# Designing a minibinder for a Photobacterium ganghwense SH3 domain-containing protein

The surface this binder covers is a set of short strands and the loops around them, rich in tyrosine and tryptophan and dotted with acidic side chains. It belongs to an SH3 domain-containing protein from Photobacterium ganghwense, and the sequence shown may be just one domain. All structures and binding verdicts here come from computation, with no experimental measurement behind them.

Target: MKLYKVTRQHRSEYPHPIHFAKGATLFVGEEYQGQEEWHNWFYCRTEDGAAGWVPEQIFKRITNDTAIALKSYTARELNVDEGDTLYGSTRMNGWIWCEFPNCSNKVETSGWVPIDNLTDACTLTQC

Starting binder, an 80-residue helical minibinder: GEEERVDRFLASLDEEQRRALERMVEGVVRIRARFGGAFSEEEVADIARFYVRHFVRRYGLPREDFEVAVRAVLRLVRER

Predicted starting complex, target first:
């Protein structure tokens, strides 16, 4: 885990982020077809009806239309304000999984934050 | 109104941005078709937000344009 400082606020665009456990069956749709290098995102559905964008490395295809989750995943994003300090761990496709250090007042205390909204806080106490 | 704001947004796009918008619309239409047809407007908007997020960031558009861009995509998807 590393410390990051938020340089620009982020707000989640997805009120109902997809989530599933390792081993879940996914119905895999089309790949994101934008112009950028965000190629490895697929729109998926779970058996219980959740839907959302999932990085390709999260699942292993069984057929053209189905896959098994290789790891638990949630698309939940974390709302953060400029100046916030966060613990960050896993990086995935331009996002870092972050946690508020001592944020008992927040409904959500962890979630994805775009790397572009963060700076490395190595000049602080933990580097 | 809302339609007027979408009209102004679409008119503000240059040729490159307009082509990018059309590609977004194509992507949304393909996803809708892959999952067997009719989606609610809300479901289509949810799919579109990922594309629009990247579009807005790529072209440095104001954050205020995020929602109107989503509405523009929805309009164009309905026409398909």
């Amino acid at each position: 885990m590393k410390l990051y400082k938020v340089t620009r606020q982020h707000r989640s665009e997805y009120p109902h982020p997809i989530h599933f456990a390792k081993g879940a069956t996914l119905f895999v749709g089309e790949e994101y077809q934008g112009q950028e290098e965000w190629h490895n995102w697929f729109y998926c559905r779970t058996e219980d009806g959740a839907a959302g964008w999932v990085p390709e490395q999260i699942f292993k295809r069984i057929t053209n239309d189905t896959a098994i989750a290789l790891k638990s995943y949630t698309a939940r994003e974390l709302n953060v304000d400029e100046g916030d300090t966060l613990y960050g761990s896993t990086r995935m496709n331009g996002w870092i999984w972050c946690e508020f250090p001592n944020c008992s007042n927040k409904v959500e205390t962890s979630g994805w934050v775009p790397i572009d909204n963060l700076t490395d806080a190595c000049t602080l106490t933990q580097c | 109104g809302e339609e007027e704001r979408v009209d102004r947004f679409l008119a503000s796009l240059d040729e490159e941005q307009r082509r990018a918008l059309e590609r977004m619309v194509e992507g949304v239409v393909r996803i809708r078709a892959r999952f067997g047809g009719a989606f609610s407007e809300e479901e289509v908007a949810d799919i579109a937000r990922f594309y629009v997020r990247h579009f807005v960031r790529r072209y440095g558009l104001p954050r205020e344009d995020f929602e109107v861009a989503v509405r523009a995509v929805l309009r164009l998807v309905r026409e398909r």

The starting design has no reliable predicted placement on the target. Each round mutates the best design so far, called the parent.

## Helices 2 and 3 and the target's aromatic face

Round 1 makes F35Y in helix 2, and predicted binding is essentially unchanged. The new tyrosine rests against target Gly29, but adding a hydroxyl to the ring brings no clear benefit, so the parent stays.

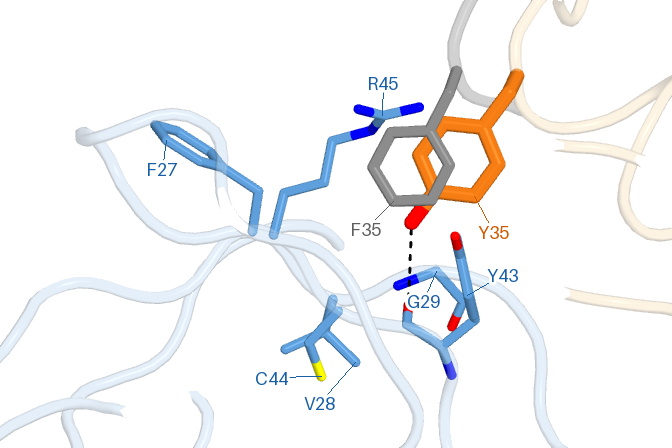
F35Y near target Phe27, Gly29, Tyr43 and Arg45, with the old side chain gray, the new one orange and target residues blue. Only one of the repeated predictions is pictured each time, with dashes for its possible hydrogen bonds; some don't hold up in repeat predictions, and the text doesn't count them.

Round 2 pairs I31L in helix 2 with D46P in helix 3, which is expected to reduce affinity. Neither version docks convincingly. Proline lacks the backbone NH a helix needs, making it a plausible culprit, though not an isolated one. Both mutations are dropped.

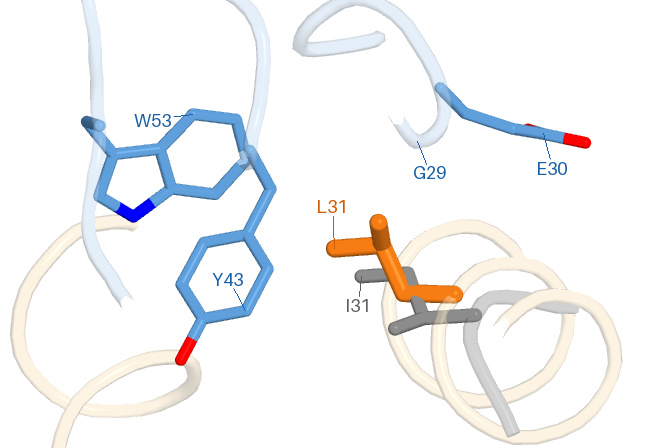
I31L near target Glu30, Tyr43 and Trp53.

In round 3, R23Q in helix 2 and Y51N in helix 3 are predicted to be damaging. The pair removes a positive charge and an aromatic ring, but with the placement still uncertain, contacts cannot explain the result. The parent stands.

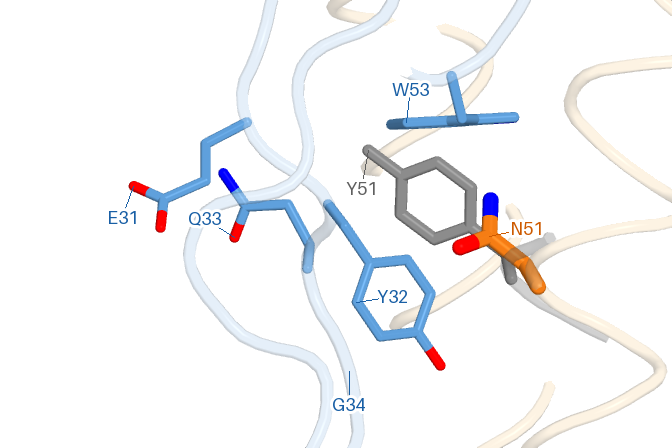
Y51N near target Tyr32, Gln33 and Trp53.

Round 4 tries I47L in helix 3, which is predicted to be tolerated. Moving the branch of this hydrophobic side chain leaves the docking unresolved, and the mutation is not kept.

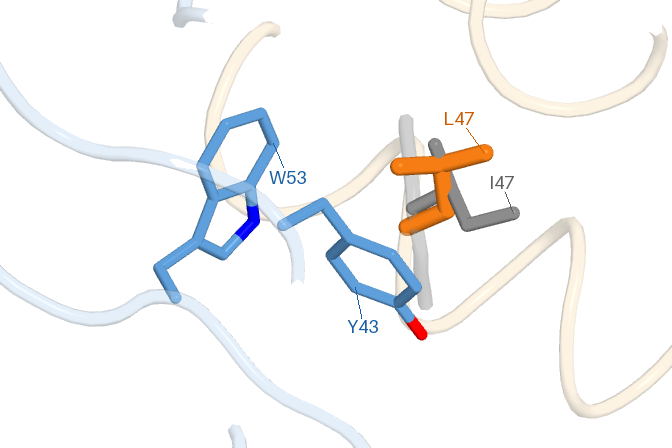
I47L near target Tyr43 and Trp53.

Round 5 combines R34N in helix 2 with I47K, and predicted binding is reduced. A charged lysine may suit position 47 less well than isoleucine or leucine, but there is no dependable pose to check, and position 34 changes too. Neither is retained.

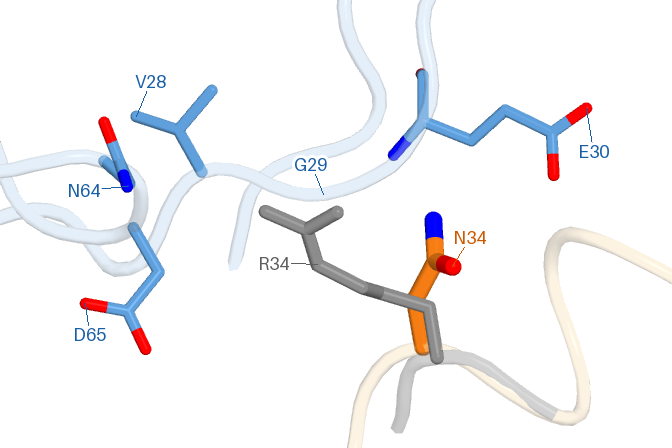
R34N near target Gly29, Glu30 and Asp65.

Round 6 makes F50L in helix 3 and is expected to enhance affinity. The binder now has a credible pose, with its Leu50 nestled against target Tyr32 and Trp53. Leucine is still hydrophobic but less bulky than phenylalanine, so it probably fits between these rings more easily. This becomes the parent.

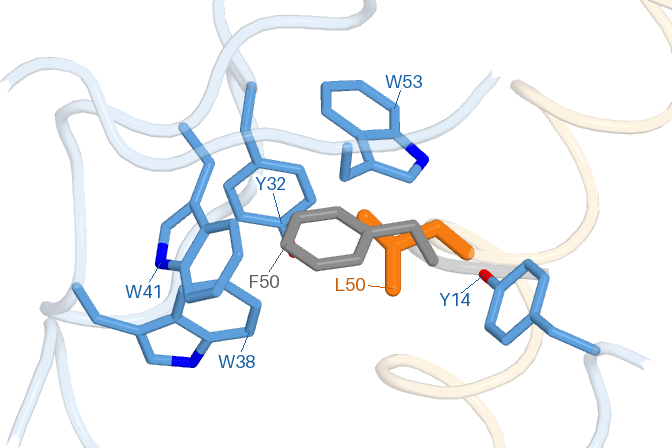
F50L among target Tyr14, Tyr32, Trp38, Trp41 and Trp53.

With V44I, L50G and V56L in round 7, predicted binding is greatly reduced. The pose becomes unreliable again. Neither binder valine had a persistent target contact, so suspicion falls on Gly50, which has no side chain to offer the rings and also favors helices poorly. All three are discarded.

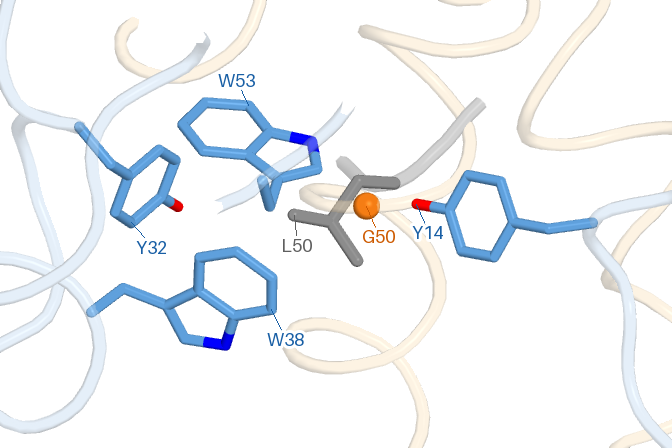
L50G near target Tyr14, Tyr32 and Trp53.

## Polar contacts beside the aromatic face

Round 8 introduces I31V, R34H and D46N, a set predicted to be advantageous. Binder Ile31 touched target Glu30, while the smaller valine also meets Tyr43 and Trp53. Binder Arg34 formed a salt bridge with Glu30. Histidine instead lies against target Gly29 and Glu30 and hydrogen bonds to Glu30, Asp65 and the Val28 backbone.

At binder position 46, asparagine keeps aspartate's hydrogen bond to target Tyr43, gives up packing against Tyr14 and Tyr43, and adds a bond to the Ala51 backbone. Its amide can donate hydrogen bonds, which a charged aspartate cannot. Elsewhere, binder Phe35 reaches target Phe27, binder Arg49 meets target Pro15, and binder Ile47 gains a backbone hydrogen bond with target Trp53. All three mutations carry forward and share the credit.

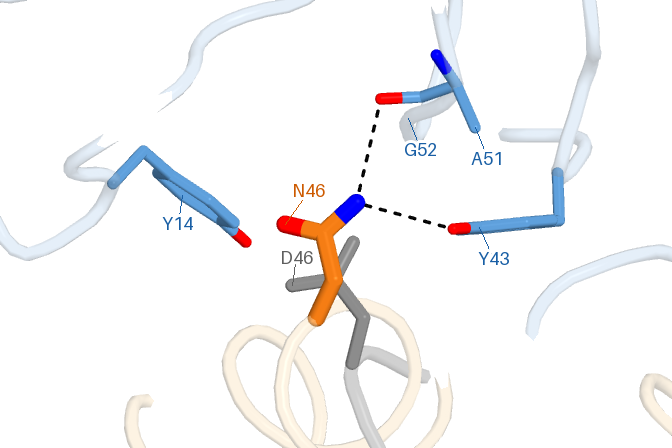
D46N near target Tyr14, Tyr43 and Ala51.

## The rim and outlying positions

Round 9 brings E41D and R57K in helix 3 and R78A in helix 4, and predicted binding is improved. Binder Lys57 preserves the salt bridge that arginine made with target Asp116, and the other two positions have no lasting target contact before or after. The contacts do not explain the gain, but this is the new parent.

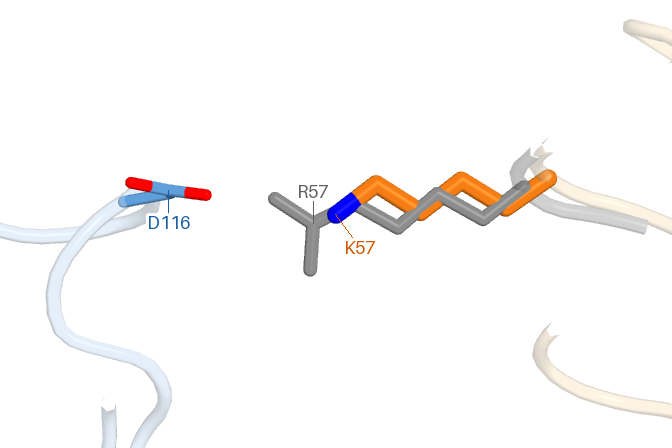
R57K beside target Asp116.

R32M in helix 2, tried in round 10, is expected to enhance affinity. Neither side chain holds onto the target, and a salt bridge between binder Glu43 and target Arg45 disappears. Any benefit is presumably indirect. The methionine is kept.

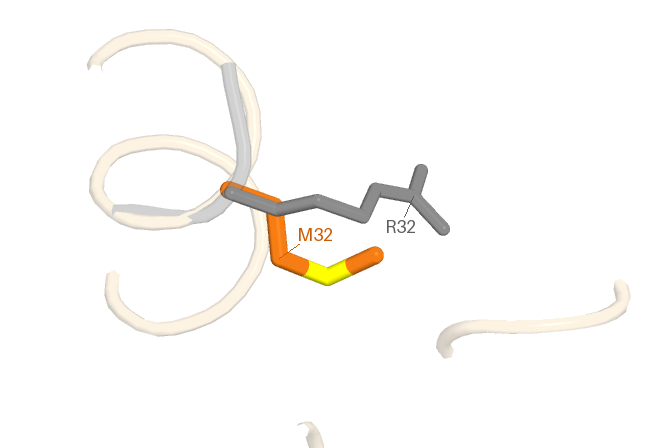
R32M, with no target residue close enough to draw.

Round 11 makes E2P in helix 1 and L74Q in helix 4, and again predicted binding is improved. Both sit away from the interface, so contacts offer no reason. Proline is generally easier to accommodate at the start of a helix than in its middle. The pair joins the parent.

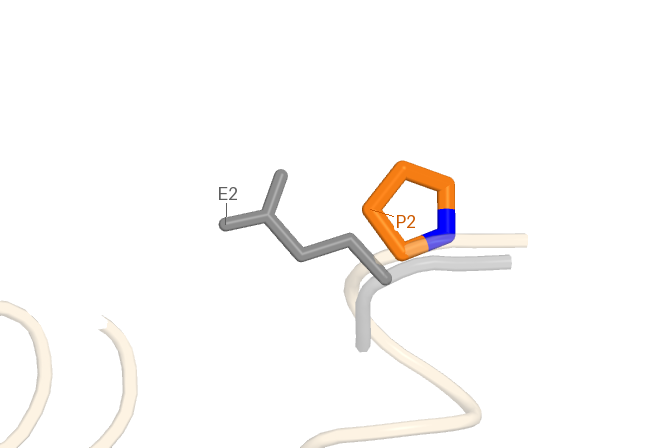
E2P, with no target residue near enough to show.

## Helix 3 and the surrounding rings

Round 12 combines F35L, L50R and, in helix 4, R63Q, and is predicted to be severely damaging. Binder Leu35 still touches target Tyr43 and Arg45 but loses the ring's reach to Phe27 and Gly29. Binder Gln63 gives up the salt bridge to target Glu13.

Binder Arg50 leaves target Trp41, reaches Trp38 and Trp95, and pairs with Glu77, while binder Arg53 loses its own bridge to Glu77. The new ion pair may therefore just replace an old one while crowding a charge among the rings. The blame cannot be divided, and the parent stays.

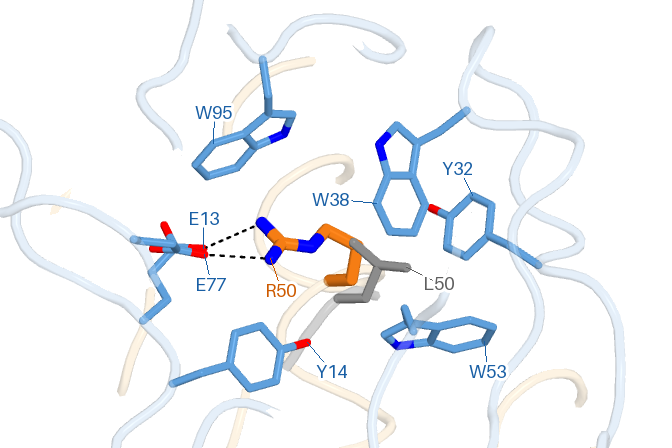
L50R among target Tyr32, Trp38, Trp53, Glu77 and Trp95.

Round 13 tries R49A, L50V and Y51Q, which together are expected to reduce affinity sharply. Binder Ala49 still touches target Tyr14 but loses Pro15 and the hydrogen bond to the Glu13 backbone. Binder Val50 trades target Trp41 for Trp38 and loses the backbone hydrogen bond with Tyr14. Binder Gln51 keeps only target Tyr32, whereas tyrosine also engaged Gln33 and Trp53. Shrinking three neighbors probably thins the packing too much, and none is kept.

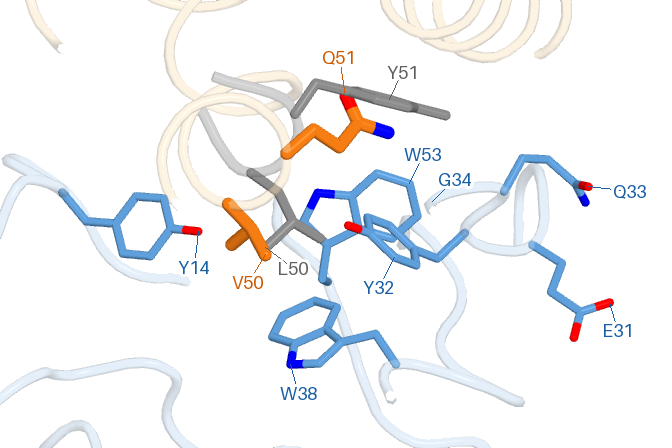
L50V and Y51Q near target Tyr14, Tyr32, Gln33 and Trp53.

In round 14, R23Q comes with L50T, and predicted binding is reduced. Binder Gln23 hydrogen bonds to target Gln35, which arginine only grazed. Binder Thr50 hydrogen bonds to target Tyr14 and Trp53 and still meets Tyr32, but loses Trp41. These polar bonds may not repay the loss of leucine's hydrophobic bulk, although position 23 could also contribute. The parent is retained.

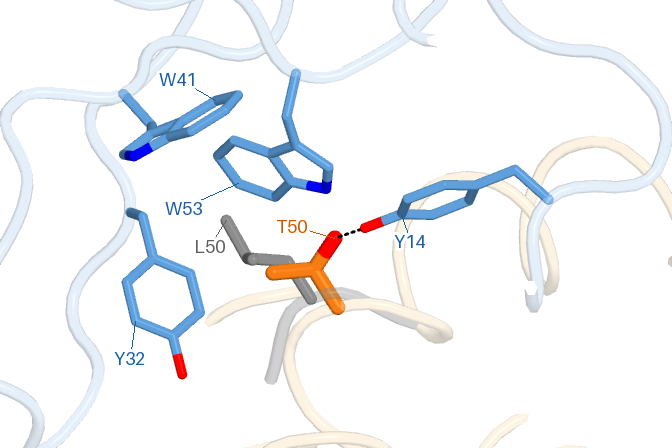
L50T near target Tyr14, Tyr32, Trp41 and Trp53.

Round 15 tests N46R alone, and it is predicted to be damaging. Arginine lies against target Tyr43 and Ala51 but makes neither of asparagine's hydrogen bonds. This suggests the site favors a short polar group in the right place, so binder Asn46 stays.

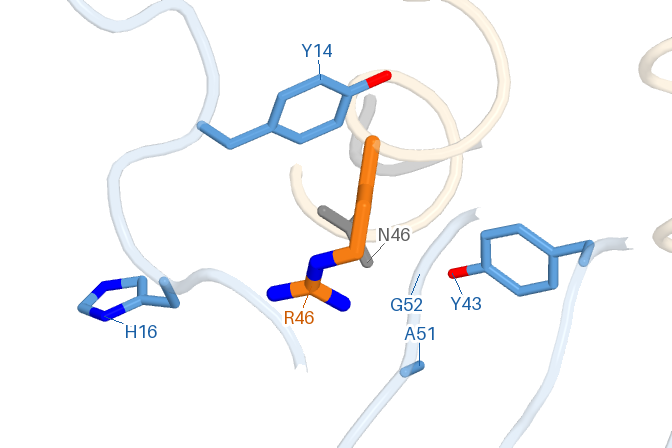
N46R near target Tyr14, Tyr43 and Ala51.

Round 16 makes Y51M, and predicted binding is greatly reduced. Methionine still touches target Tyr32 and Trp53, but both the packing against Gln33 and the hydrogen bond to its backbone vanish. Binder His34 also loses its bond to target Glu30. Hydrophobicity alone seems insufficient here, consistent with the predicted losses in rounds containing Asn51 or Gln51. The tyrosine stays.

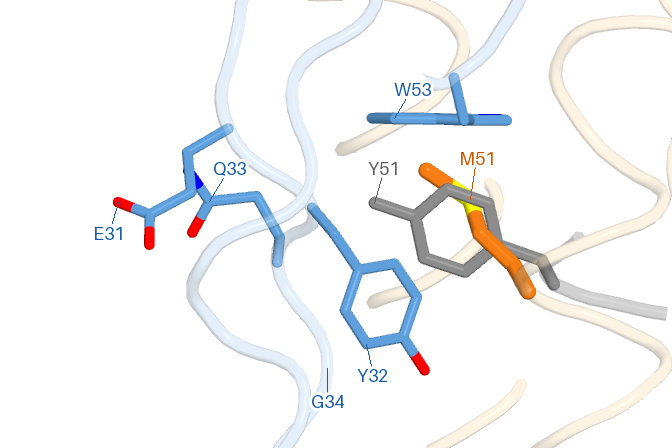
Y51M near target Tyr32, Gln33 and Trp53.

## The assembled interface

The best design is the parent from round 11, carrying E2P, I31V, R32M, R34H, E41D, D46N, F50L, R57K, L74Q and R78A. Its predicted binding is far better than that of the start, and its interface is modelled with confidence.

Final binder: GPEERVDRFLASLDEEQRRALERMVEGVVRVMAHFGGAFSDEEVANIARLYVRHFVKRYGLPREDFEVAVRAVQRLVAER

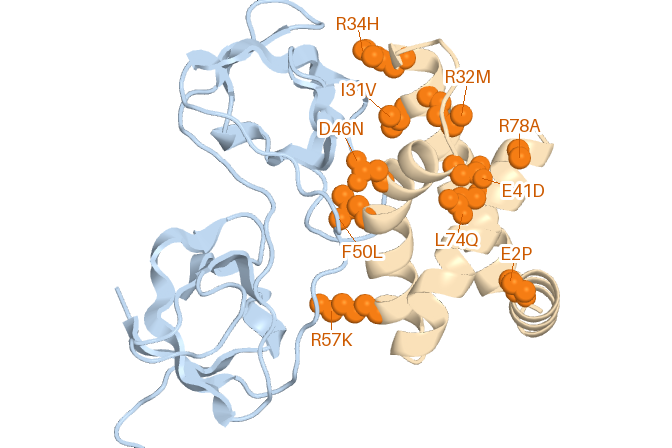
The whole final complex, with the target pale blue, the binder pale orange and side chains that differ from the start as orange spheres.

The predictions favor a binder whose helix 3 fits the target's aromatic face. Single mutations support three choices: Leu50 against target Tyr32, Trp41 and Trp53; Tyr51 packing alongside and bonding to the target's Gln33 backbone; and Asn46 bonding to target Tyr43 and the Ala51 backbone.

With less direct evidence, they favor Val31, His34 and Phe35 in helix 2, covering target residues 27 to 30 and Tyr43. Binder Arg49 lies along target residues 13 to 15. Positive side chains meet the acidic rim, with binder Arg53 at target Glu13 and Glu77, binder Lys57 at target Asp116, and binder Arg63 at target Glu13.

The models argue against phenylalanine at binder position 50, arginine at 46 and methionine at 51. Smaller, polar or charged residues at 50, amides at 51 and proline at 46 also look unfavorable, though each was tried only alongside other mutations.